# Nanobody variants against a Monoraphidium neglectum glutathione S-transferase

Target, glutathione S-transferase from Monoraphidium neglectum: MKLYTNPLSRGQIVSWYLLELGVQAEEVILDFKAGEQKAPGYTDKFPFGQVPALEDGDLRLFESGAILLYLAERFPEASGVTTTEQRALAAQWVLFANATLSPAVFLESQRETQMPKVLGPLDKVLAGRDYLEGGKFGVADVAVSTCLGYIQMFLPHMDLSTWPNVVAYIDRISERPSYKATFGSPEVMNMAKEMTEKKAAAKE

Starting nanobody, numbered sequentially along the chain: EVQLVESGGGLVQAGGSLRLFCAASGFIVRRYLMAWLRQAPGKRREWVALITFKGKIVYADSVKDRFTISRDNAKNTVSLQMNSLKPEDTAIYFCARVGMGEGDLWGQGTQVTVSS

The predicted pose of the binder on its target:
């Protein structure tokens, strides 16, 4: 099993979930400055030239959400995803994270109107819950919490105090050692901070 | 049976040192993410140090350069060397195997008390 990734990319989401599952994969780090993600050797396998991408035998899979759902089904004892209903709920939250939550937060032109409409109900869902599904940490939490974690990385000035259950959820998930070793590592957080500061300086 | 047992806790004066040990049975520590966490009275449990199966080590900022996590594969143990101890390091220290597959596994904890 090979994971194609880069340290400051969505590949860290998959690295985190693999660590949570206790699954070893060969990590192939692509040099974005050298354009390796756009090189013929890579794009012959993954035509959109993006990371993360996964090889597992003959399977070639891209999209971080699809990779998460594949791994949850591939390792059902580790993930706890064993029934049709559990798969549906996992897919619901993964699609919510990537297709609903991410645009509501990160499309600047829509943020003011869409972010409260999404975070408000999410805050209510998280009231009295530590995790999104099944009362324990799962793939739904990986997808949703990493989307929220990008707020800390790329929108550090944003005040989330209006949504206290969302804040508590972020704080709870970010304390996981697996998170600190991968997606939320000091190394990744420092690189994200430097990139954000460079963008701010260029805008003046 | 799968379990973790911490040892090496005790009372020490500020500026002193302690070495904590975590003995694992029923699994091989090298195959998992292993961590030390601590919980002070009335506070949430917080992570302190971790070591991955590939040997990547990460420390919390509050203990960086003072604490050292290590793994002994022959003894199937994880240890935490704690130097330059401060009263704020007073806590119950837990060894953990972290992961979704059988749930997170925790030891009973060992008390560390740092007197001023």
């Amino acid at each position: 099993m090979k994971l194609y990734t880069n340290p400051l990319s969505r590949g860290q989401i998959v690295s985190w979930y693999l660590l949570e599952l206790g699954v070893q994969a060969e990590e192939v780090i692509l040099d974005f400055k050298a354009g390796e993600q756009k090189a013929p050797g890579y794009t012959d396998k993954f035509p959109f030239g993006q990371v993360p991408a996964l090889e597992d035998g003959d399977l070639r899979l891209f999209e971080s959400g699809a990779i998460l759902l594949y791994l949850a089904e591939r390792f059902p004892e580790a993930s706890g995803v064993t029934t049709t209903e559990q798969r549906a709920l996992a897919a619901q939250w993964v699609l919510f994270a990537n297709a609903t939550l991410s645009p509501a937060v990160f499309l600047e032109s829509q943020r003011e109107t869409q972010m409260p409409k999404v975070l408000g109900p999410l805050d209510k869902v998280l009231a009295g819950r530590d995790y999104l599904e099944g009362g324990k940490f799962g793939v739904a939490d990986v997808a949703v919490s990493t989307c929220l974690g990008y707020i800390q990385m790329f929108l550090p000035h944003m005040d989330l105090s209006t949504w206290p259950n969302v804040v508590a959820y972020i704080d709870r998930i970010s304390e996981r050692p697996s998170y600190k070793a991968t997606f939320g590592s000091p190394e990744v957080m420092n690189m994200a901070k430097e990139m954000t500061e460079k963008k701010a300086a260029a805008k003046e | 049976e799968v379990q973790l047992v911490e040892s090496g806790g005790g009372l020490v004066q500020a500026g002193g040192s302690l070495r904590l040990f975590c003995a694992a049975s029923g699994f091989i520590v090298r195959r998992y993410l292993m961590a030390w966490l601590r919980q002070a009275p009335g506070k949430r449990r917080e992570w302190v140090a971790l070591i991955t199966f590939k040997g990547k080590i990460v420390y919390a900022d509050s203990v960086k350069d003072r604490f050292t996590i290590s793994r002994d594969n022959a003894k199937n143990t994880v240890s935490l060397q704690m130097n330059s101890l401060k009263p704020e390091d007073t806590a119950i220290y837990f060894c953990a195997r972290v992961g979704m597959g059988e749930g997170d596994l925790w030891g009973q904890g060992t008390q560390v008390t740092v007197s001023s």

All structures and binding effects described here were predicted by computation, and none was measured.

## CDR2 and CDR3 near target L19 and E20

The first candidate carried F53→N in CDR2, where the phenylalanine had packed against target L19 and Q24. Its affinity was estimated to be far higher than that of the starting design, and it became the baseline. N53 only grazed those residues, while binder M100 in CDR3 gained an additional backbone hydrogen bond to target E20. A small polar side chain may have suited this partly polar spot better than an aromatic ring, letting the nanobody settle more favorably.

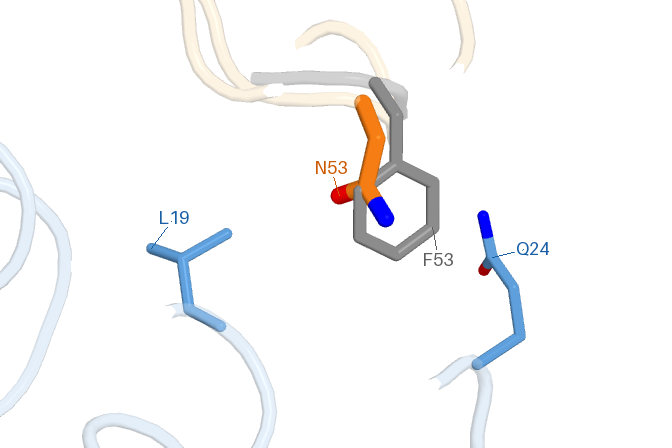
F53→N beside target L19 and Q24, with the old side chain in gray, the new one in orange and target residues in blue. Only one of the repeated predictions is pictured each time, with dashes for its possible hydrogen bonds; the text follows the consensus of the predictions, so the two can differ.

The swap M100→A shortened a CDR3 side chain that had lain against target Y17, E20, L21, F137 and G138, at a position whose backbone hydrogen-bonded to E20. Predicted affinity after the swap stood far below that of the baseline, which was retained. The complex could no longer be modelled with confidence. Alanine keeps the same backbone groups, so the likely cause was the loss of the long, flexible, nonpolar side chain that fitted among these target residues.

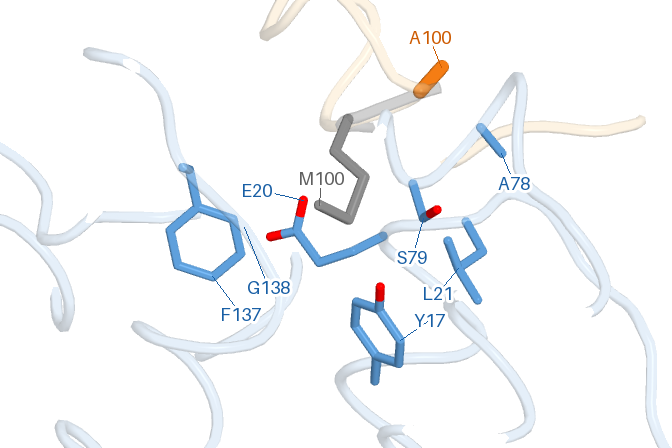
M100→A with target Y17, E20, L21, A78, S79, F137 and G138.

## CDR2 and the base of CDR3

The next candidate combined K54→N in CDR2 with D104→E in CDR3. K54 had hydrogen-bonded to the backbone of target A25, and D104 had formed a salt bridge with target R176 while lying near the like-charged E20. As a variant of the baseline, it was predicted to be a weaker binder, and it was set aside. N54 hydrogen-bonded to target Q24, but E104 made no lasting contact. Binder L50 also lost its packing on target K180, and M100 lost its additional bond to E20. The longer acid may have been poorly placed for the salt bridge, although the effects of the two swaps could not be separated.

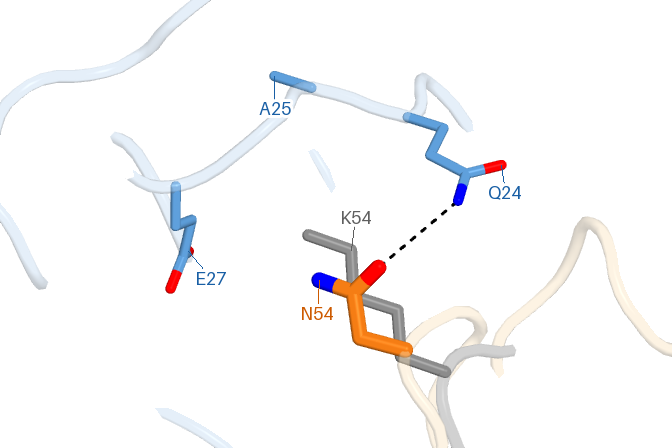
K54→N with target Q24, A25 and E27.

V58→L enlarged a CDR2 residue that had rested on target P186. What it produced in the model was weaker binding, and the valine was kept. L58 packed against target A181 instead, and both the L50 contact with target K180 and the additional M100 bond to target E20 disappeared. Both side chains are hydrophobic, so shape was the probable difference, with the longer leucine nudging the binder away from its earlier fit.

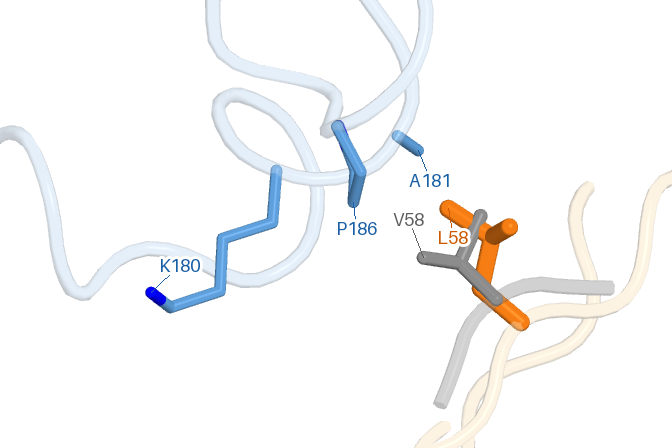
V58→L with target K180, A181 and P186.

K54→H placed a ring where the lysine had bonded to the backbone of target A25. With this swap introduced, the prediction showed much looser binding, and the baseline was unchanged. H54 packed on target Q24, the bond to A25 was gone, and M100 again lacked its additional bond to target E20. A short, rigid imidazole may have adapted poorly to this loop of the target, though the contacts did not fully explain so large a drop.

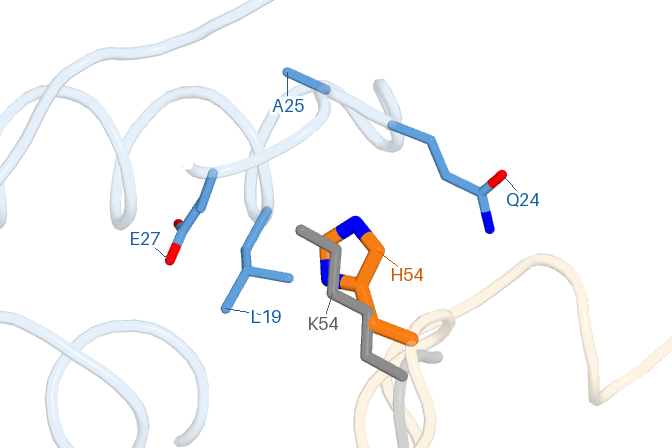
K54→H with target L19, Q24, A25 and E27.

T52→G removed a CDR2 side chain that had only brushed target L19 and A181. Judged against the baseline, the variant's modelled hold on the target was far looser, and it was discarded. No reliable bound arrangement emerged. Such light contacts seemed too small to account for the loss. The threonine may have helped to shape CDR2, which glycine would leave more flexible.

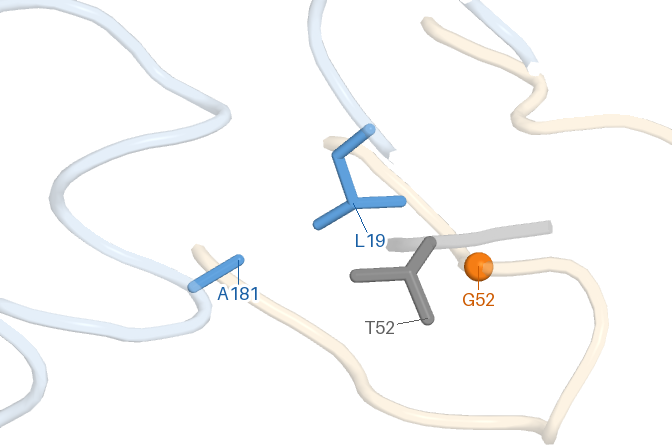
T52→G with target L19 and A181.

## CDR1 and neighboring loop positions

R30→S in CDR1 was paired with K54→Q in CDR2. R30 had made no persistent contact with the target, whereas K54 had bonded to the backbone of target A25. This candidate's affinity was estimated to be higher than that of the baseline, and both swaps were carried forward. S30 likewise stayed clear of the target, and Q54 packed on target Q24. The bond to A25 was therefore dispensable in this setting. Histidine had also packed on Q24, so that contact alone did not explain the gain. Glutamine's length and flexibility may have helped, as may the removal of R30, but neither swap was tested alone.

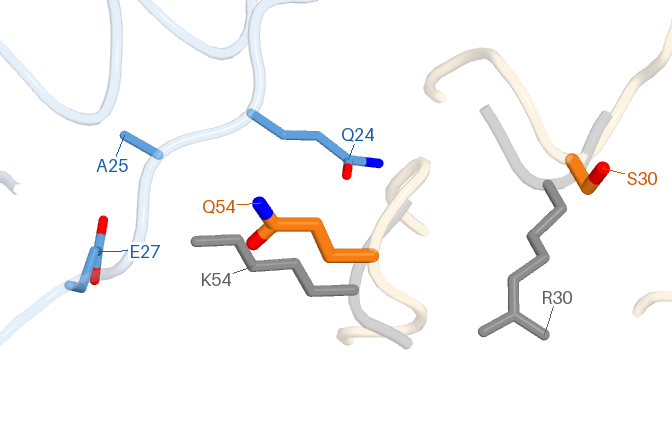
The R30→S and K54→Q candidate, with target Q24, A25 and E27.

R31→N changed the adjacent CDR1 arginine, which also had no stable contact with the target. Computed affinity after the swap stood far below that of the baseline, so R31 remained. The position of the variant on the target was uncertain, and the contacts offered no explanation. R31 might have supported the loop's conformation or contributed a favorable charge at a distance.

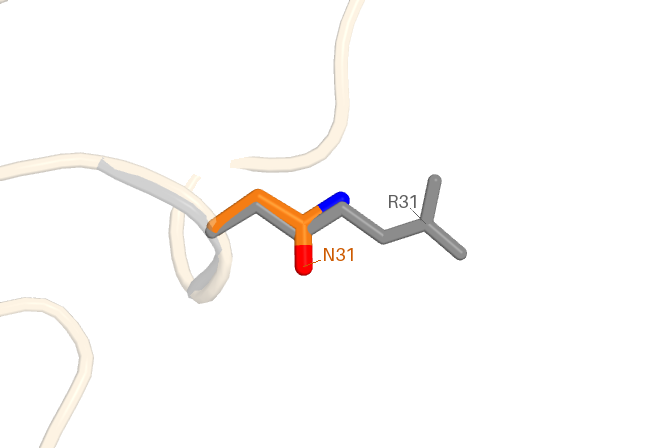
R31→N, with the variant laid onto the earlier design's pose and no target residue close enough to be drawn.

Another candidate introduced L33→W in CDR1 and D104→W in CDR3. L33 had packed against target L19, P177 and S178, and D104 had formed the salt bridge with target R176. The variant was predicted to be a much weaker binder than the baseline and was not adopted. It gave no trustworthy model of the complex. An indole at 33 could have crowded a space that leucine already filled, and one at 104 removed the charge that paired with R176. Either swap, or both, could have been responsible.

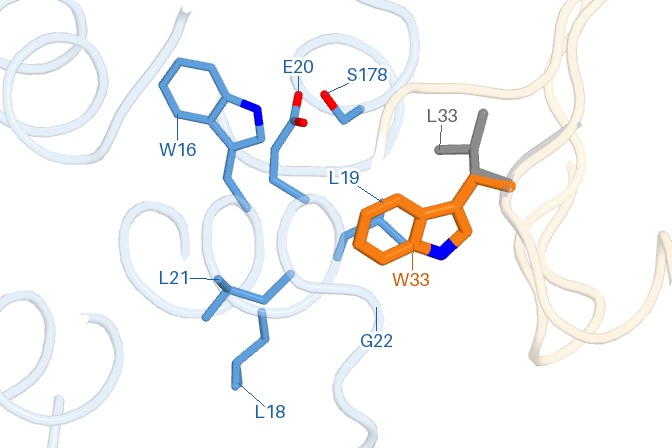
L33→W, with the variant laid onto the earlier design's pose, near target W16, L18, L19, E20, L21, G22 and S178.

## CDR2 position 53 and the CDR3 tip

N53→V replaced the asparagine that lightly touched target L19, G22 and Q24. What this swap produced was much weaker predicted binding, and N53 stayed. The variant could not be placed confidently on the target. Together with the earlier phenylalanine, this suggested that the position disfavored hydrophobic side chains. Asparagine also tolerates turn conformations that β-branched valine adopts poorly, which may have mattered in this loop.

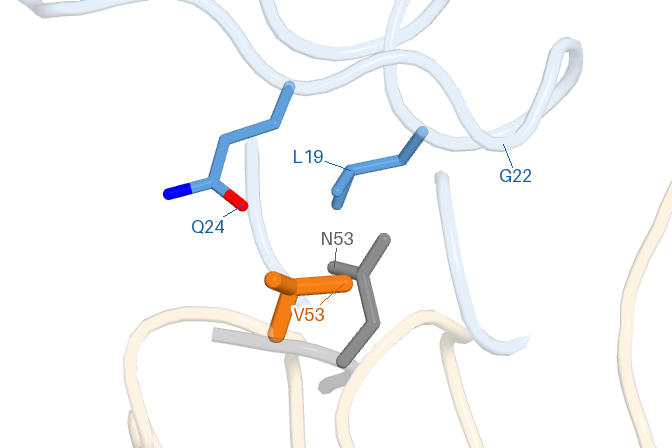
N53→V with target L19, G22 and Q24.

N53→R was then combined with G101→H in CDR3. N53 had skimmed target L19, G22 and Q24, and G101 had made only glancing contact with target E20, E77 and A78. With both swaps in place, the model indicated far looser binding, and neither was kept. No dependable pose was found. Each swap put a much larger side chain close to the target surface, so crowding was plausible at either site, but the result did not show which mattered more.

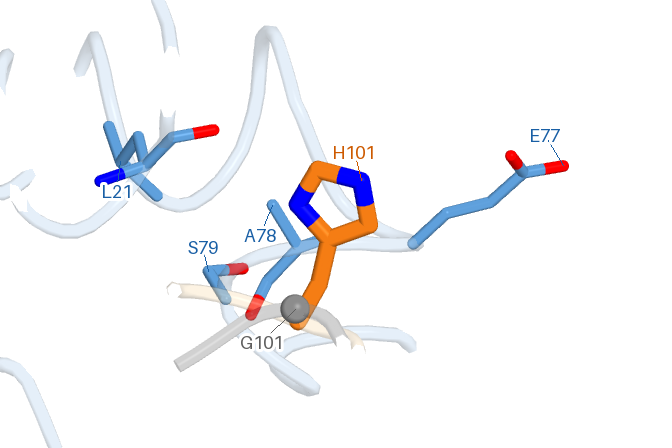
G101→H, with the variant laid onto the earlier design's pose, near target L21, E77, A78 and S79.

M100→R and G101→V altered neighboring residues at the CDR3 tip. M100 had packed on target Y17, E20, L21, F137 and G138 and bonded through its backbone to E20, while G101 had just reached target E20, E77 and A78. Judged against the baseline, this candidate's predicted hold was much looser, and it was dropped. Its binding mode was unresolved. Arginine would bring a charge into a largely nonpolar site, and valine would restrict a backbone that glycine had left free to turn. Their separate contributions were unknown.

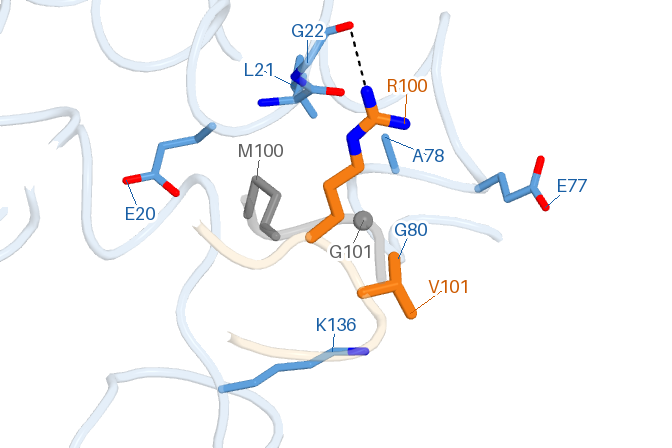
M100→R and G101→V with target E20, L21, G22, E77, A78, G80 and K136.

## The flanks of CDR3

V98→I added a methylene group to a CDR3 residue that had packed on target P177. The variant's affinity was estimated to be higher than that of the baseline, and it became the new baseline. I98 kept the contact with P177, and binder framework residue L37 now packed there too. Isoleucine retains valine's β-branching, and its extra carbon probably completed the hydrophobic packing around the proline ring without disturbing the loop.

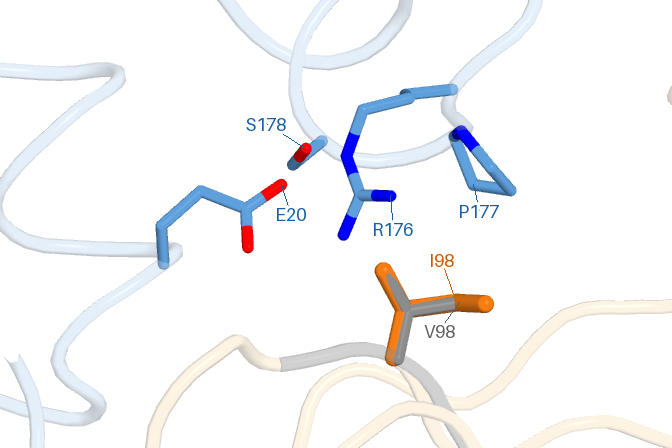
V98→I with target E20, R176, P177 and S178.

G99→L added a side chain to a CDR3 residue that had been in marginal contact with target E20 and R176. Predicted affinity after the swap stood far below that of the baseline, and the glycine was retained. No well-defined complex was obtained. Leucine probably lacked room beside E20, or altered the backbone that presented the neighboring M100 to the target.

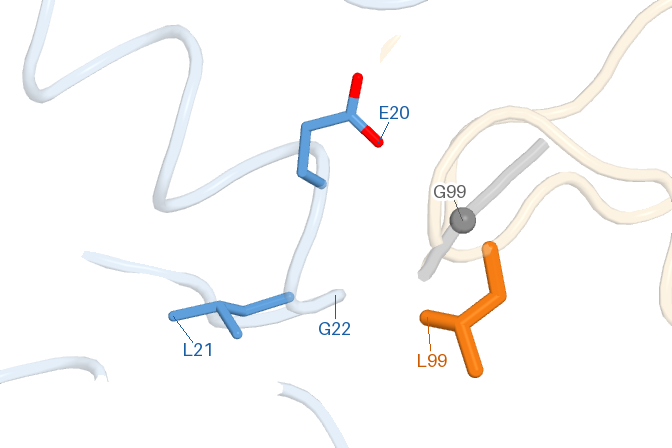
G99→L with target E20, L21 and G22.

A further candidate joined R31→N in CDR1 with G99→L. R31 had not steadily engaged the target, and G99 had only grazed target E20 and R176. This variant was computed to be a far weaker binder than the baseline and was rejected. Its placement was again unreliable. Each swap had already caused a large predicted loss by itself, and there was no sign that one compensated for the other.

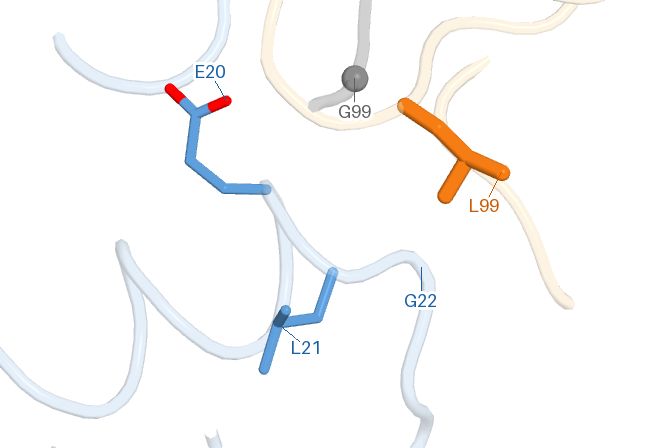
G99→L in the candidate that also carried R31→N, with target E20, L21 and G22.

G103→N changed a CDR3 glycine that had no consistent contact with the target. What the swap produced was weaker modelled binding, so the baseline stood. N103 hydrogen-bonded to the backbone of target L21, and binder Y32 packed on target G22. Binder K56 gained a hydrogen bond to target S185 and a salt bridge with E187. However, binder A35 and L37 lost their packing on target P177, and binder W47 lost its packing on P186. The nanobody appeared to have shifted, and the new, mostly polar contacts probably did not make up for the hydrophobic packing on the prolines.

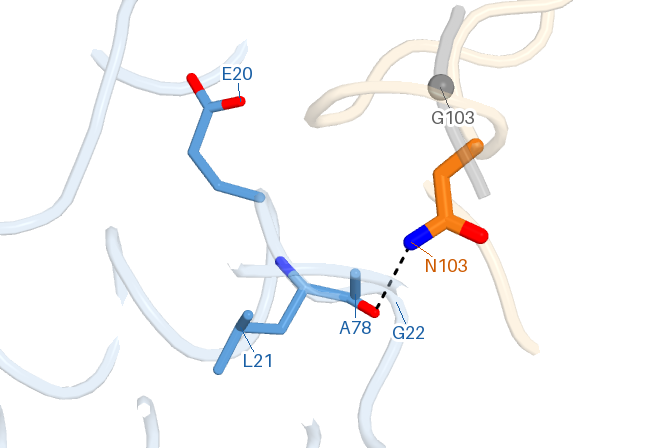
G103→N, with the old binder laid onto the new pose, near target E20, L21, G22 and A78.

## The interface as a whole

The best design carried R30→S, F53→N, K54→Q and V98→I. It was predicted to bind far better than the starting nanobody, and its interface was modelled with moderate confidence.

Final sequence: EVQLVESGGGLVQAGGSLRLFCAASGFIVSRYLMAWLRQAPGKRREWVALITNQGKIVYADSVKDRFTISRDNAKNTVSLQMNSLKPEDTAIYFCARIGMGEGDLWGQGTQVTVSS

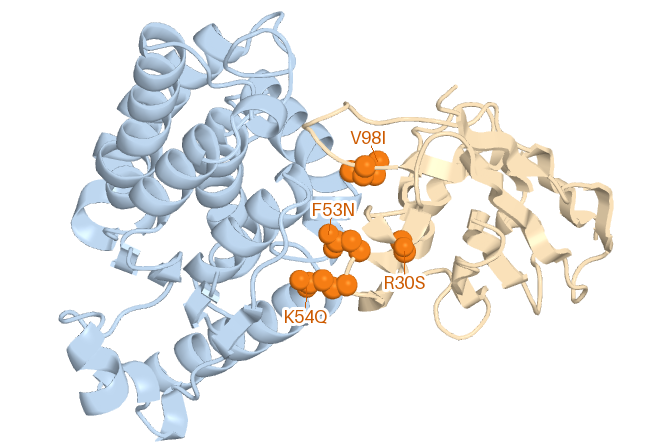
The whole final complex, with the target in pale blue, the binder in pale orange and the side chains that differ from the start as orange spheres.

The predictions favored a binder built around two nonpolar sites. At the first, target P177 was enclosed by binder L33, A35, L37, L50 and I98, with W47 and V58 extending the packing to target P186. Isoleucine was preferred to valine at 98, and valine to leucine at 58. At the second, binder M100 laid a long, uncharged side chain against target Y17, L21, A78, F137 and G138 while its backbone bonded to E20.

Around these sites, the predictions favored a small polar asparagine at binder position 53, threonine at 52, and glutamine at 54 together with serine at 30. The favored design also kept salt bridges from binder D104 to target R176 and from binder R44 to target D171, although neither was tested in isolation.

The models argued against shortening M100, placing hydrophobic residues at 53 or histidine at 54, and replacing the CDR3 glycines at 99 and 103. Changes at binder 33, 101 and 104 were disfavored too, but only as parts of double swaps. Little or no contact did not make a residue free to change, as R31 and T52 showed, and added polar contacts were not favored when they came at the cost of packing on the target's prolines.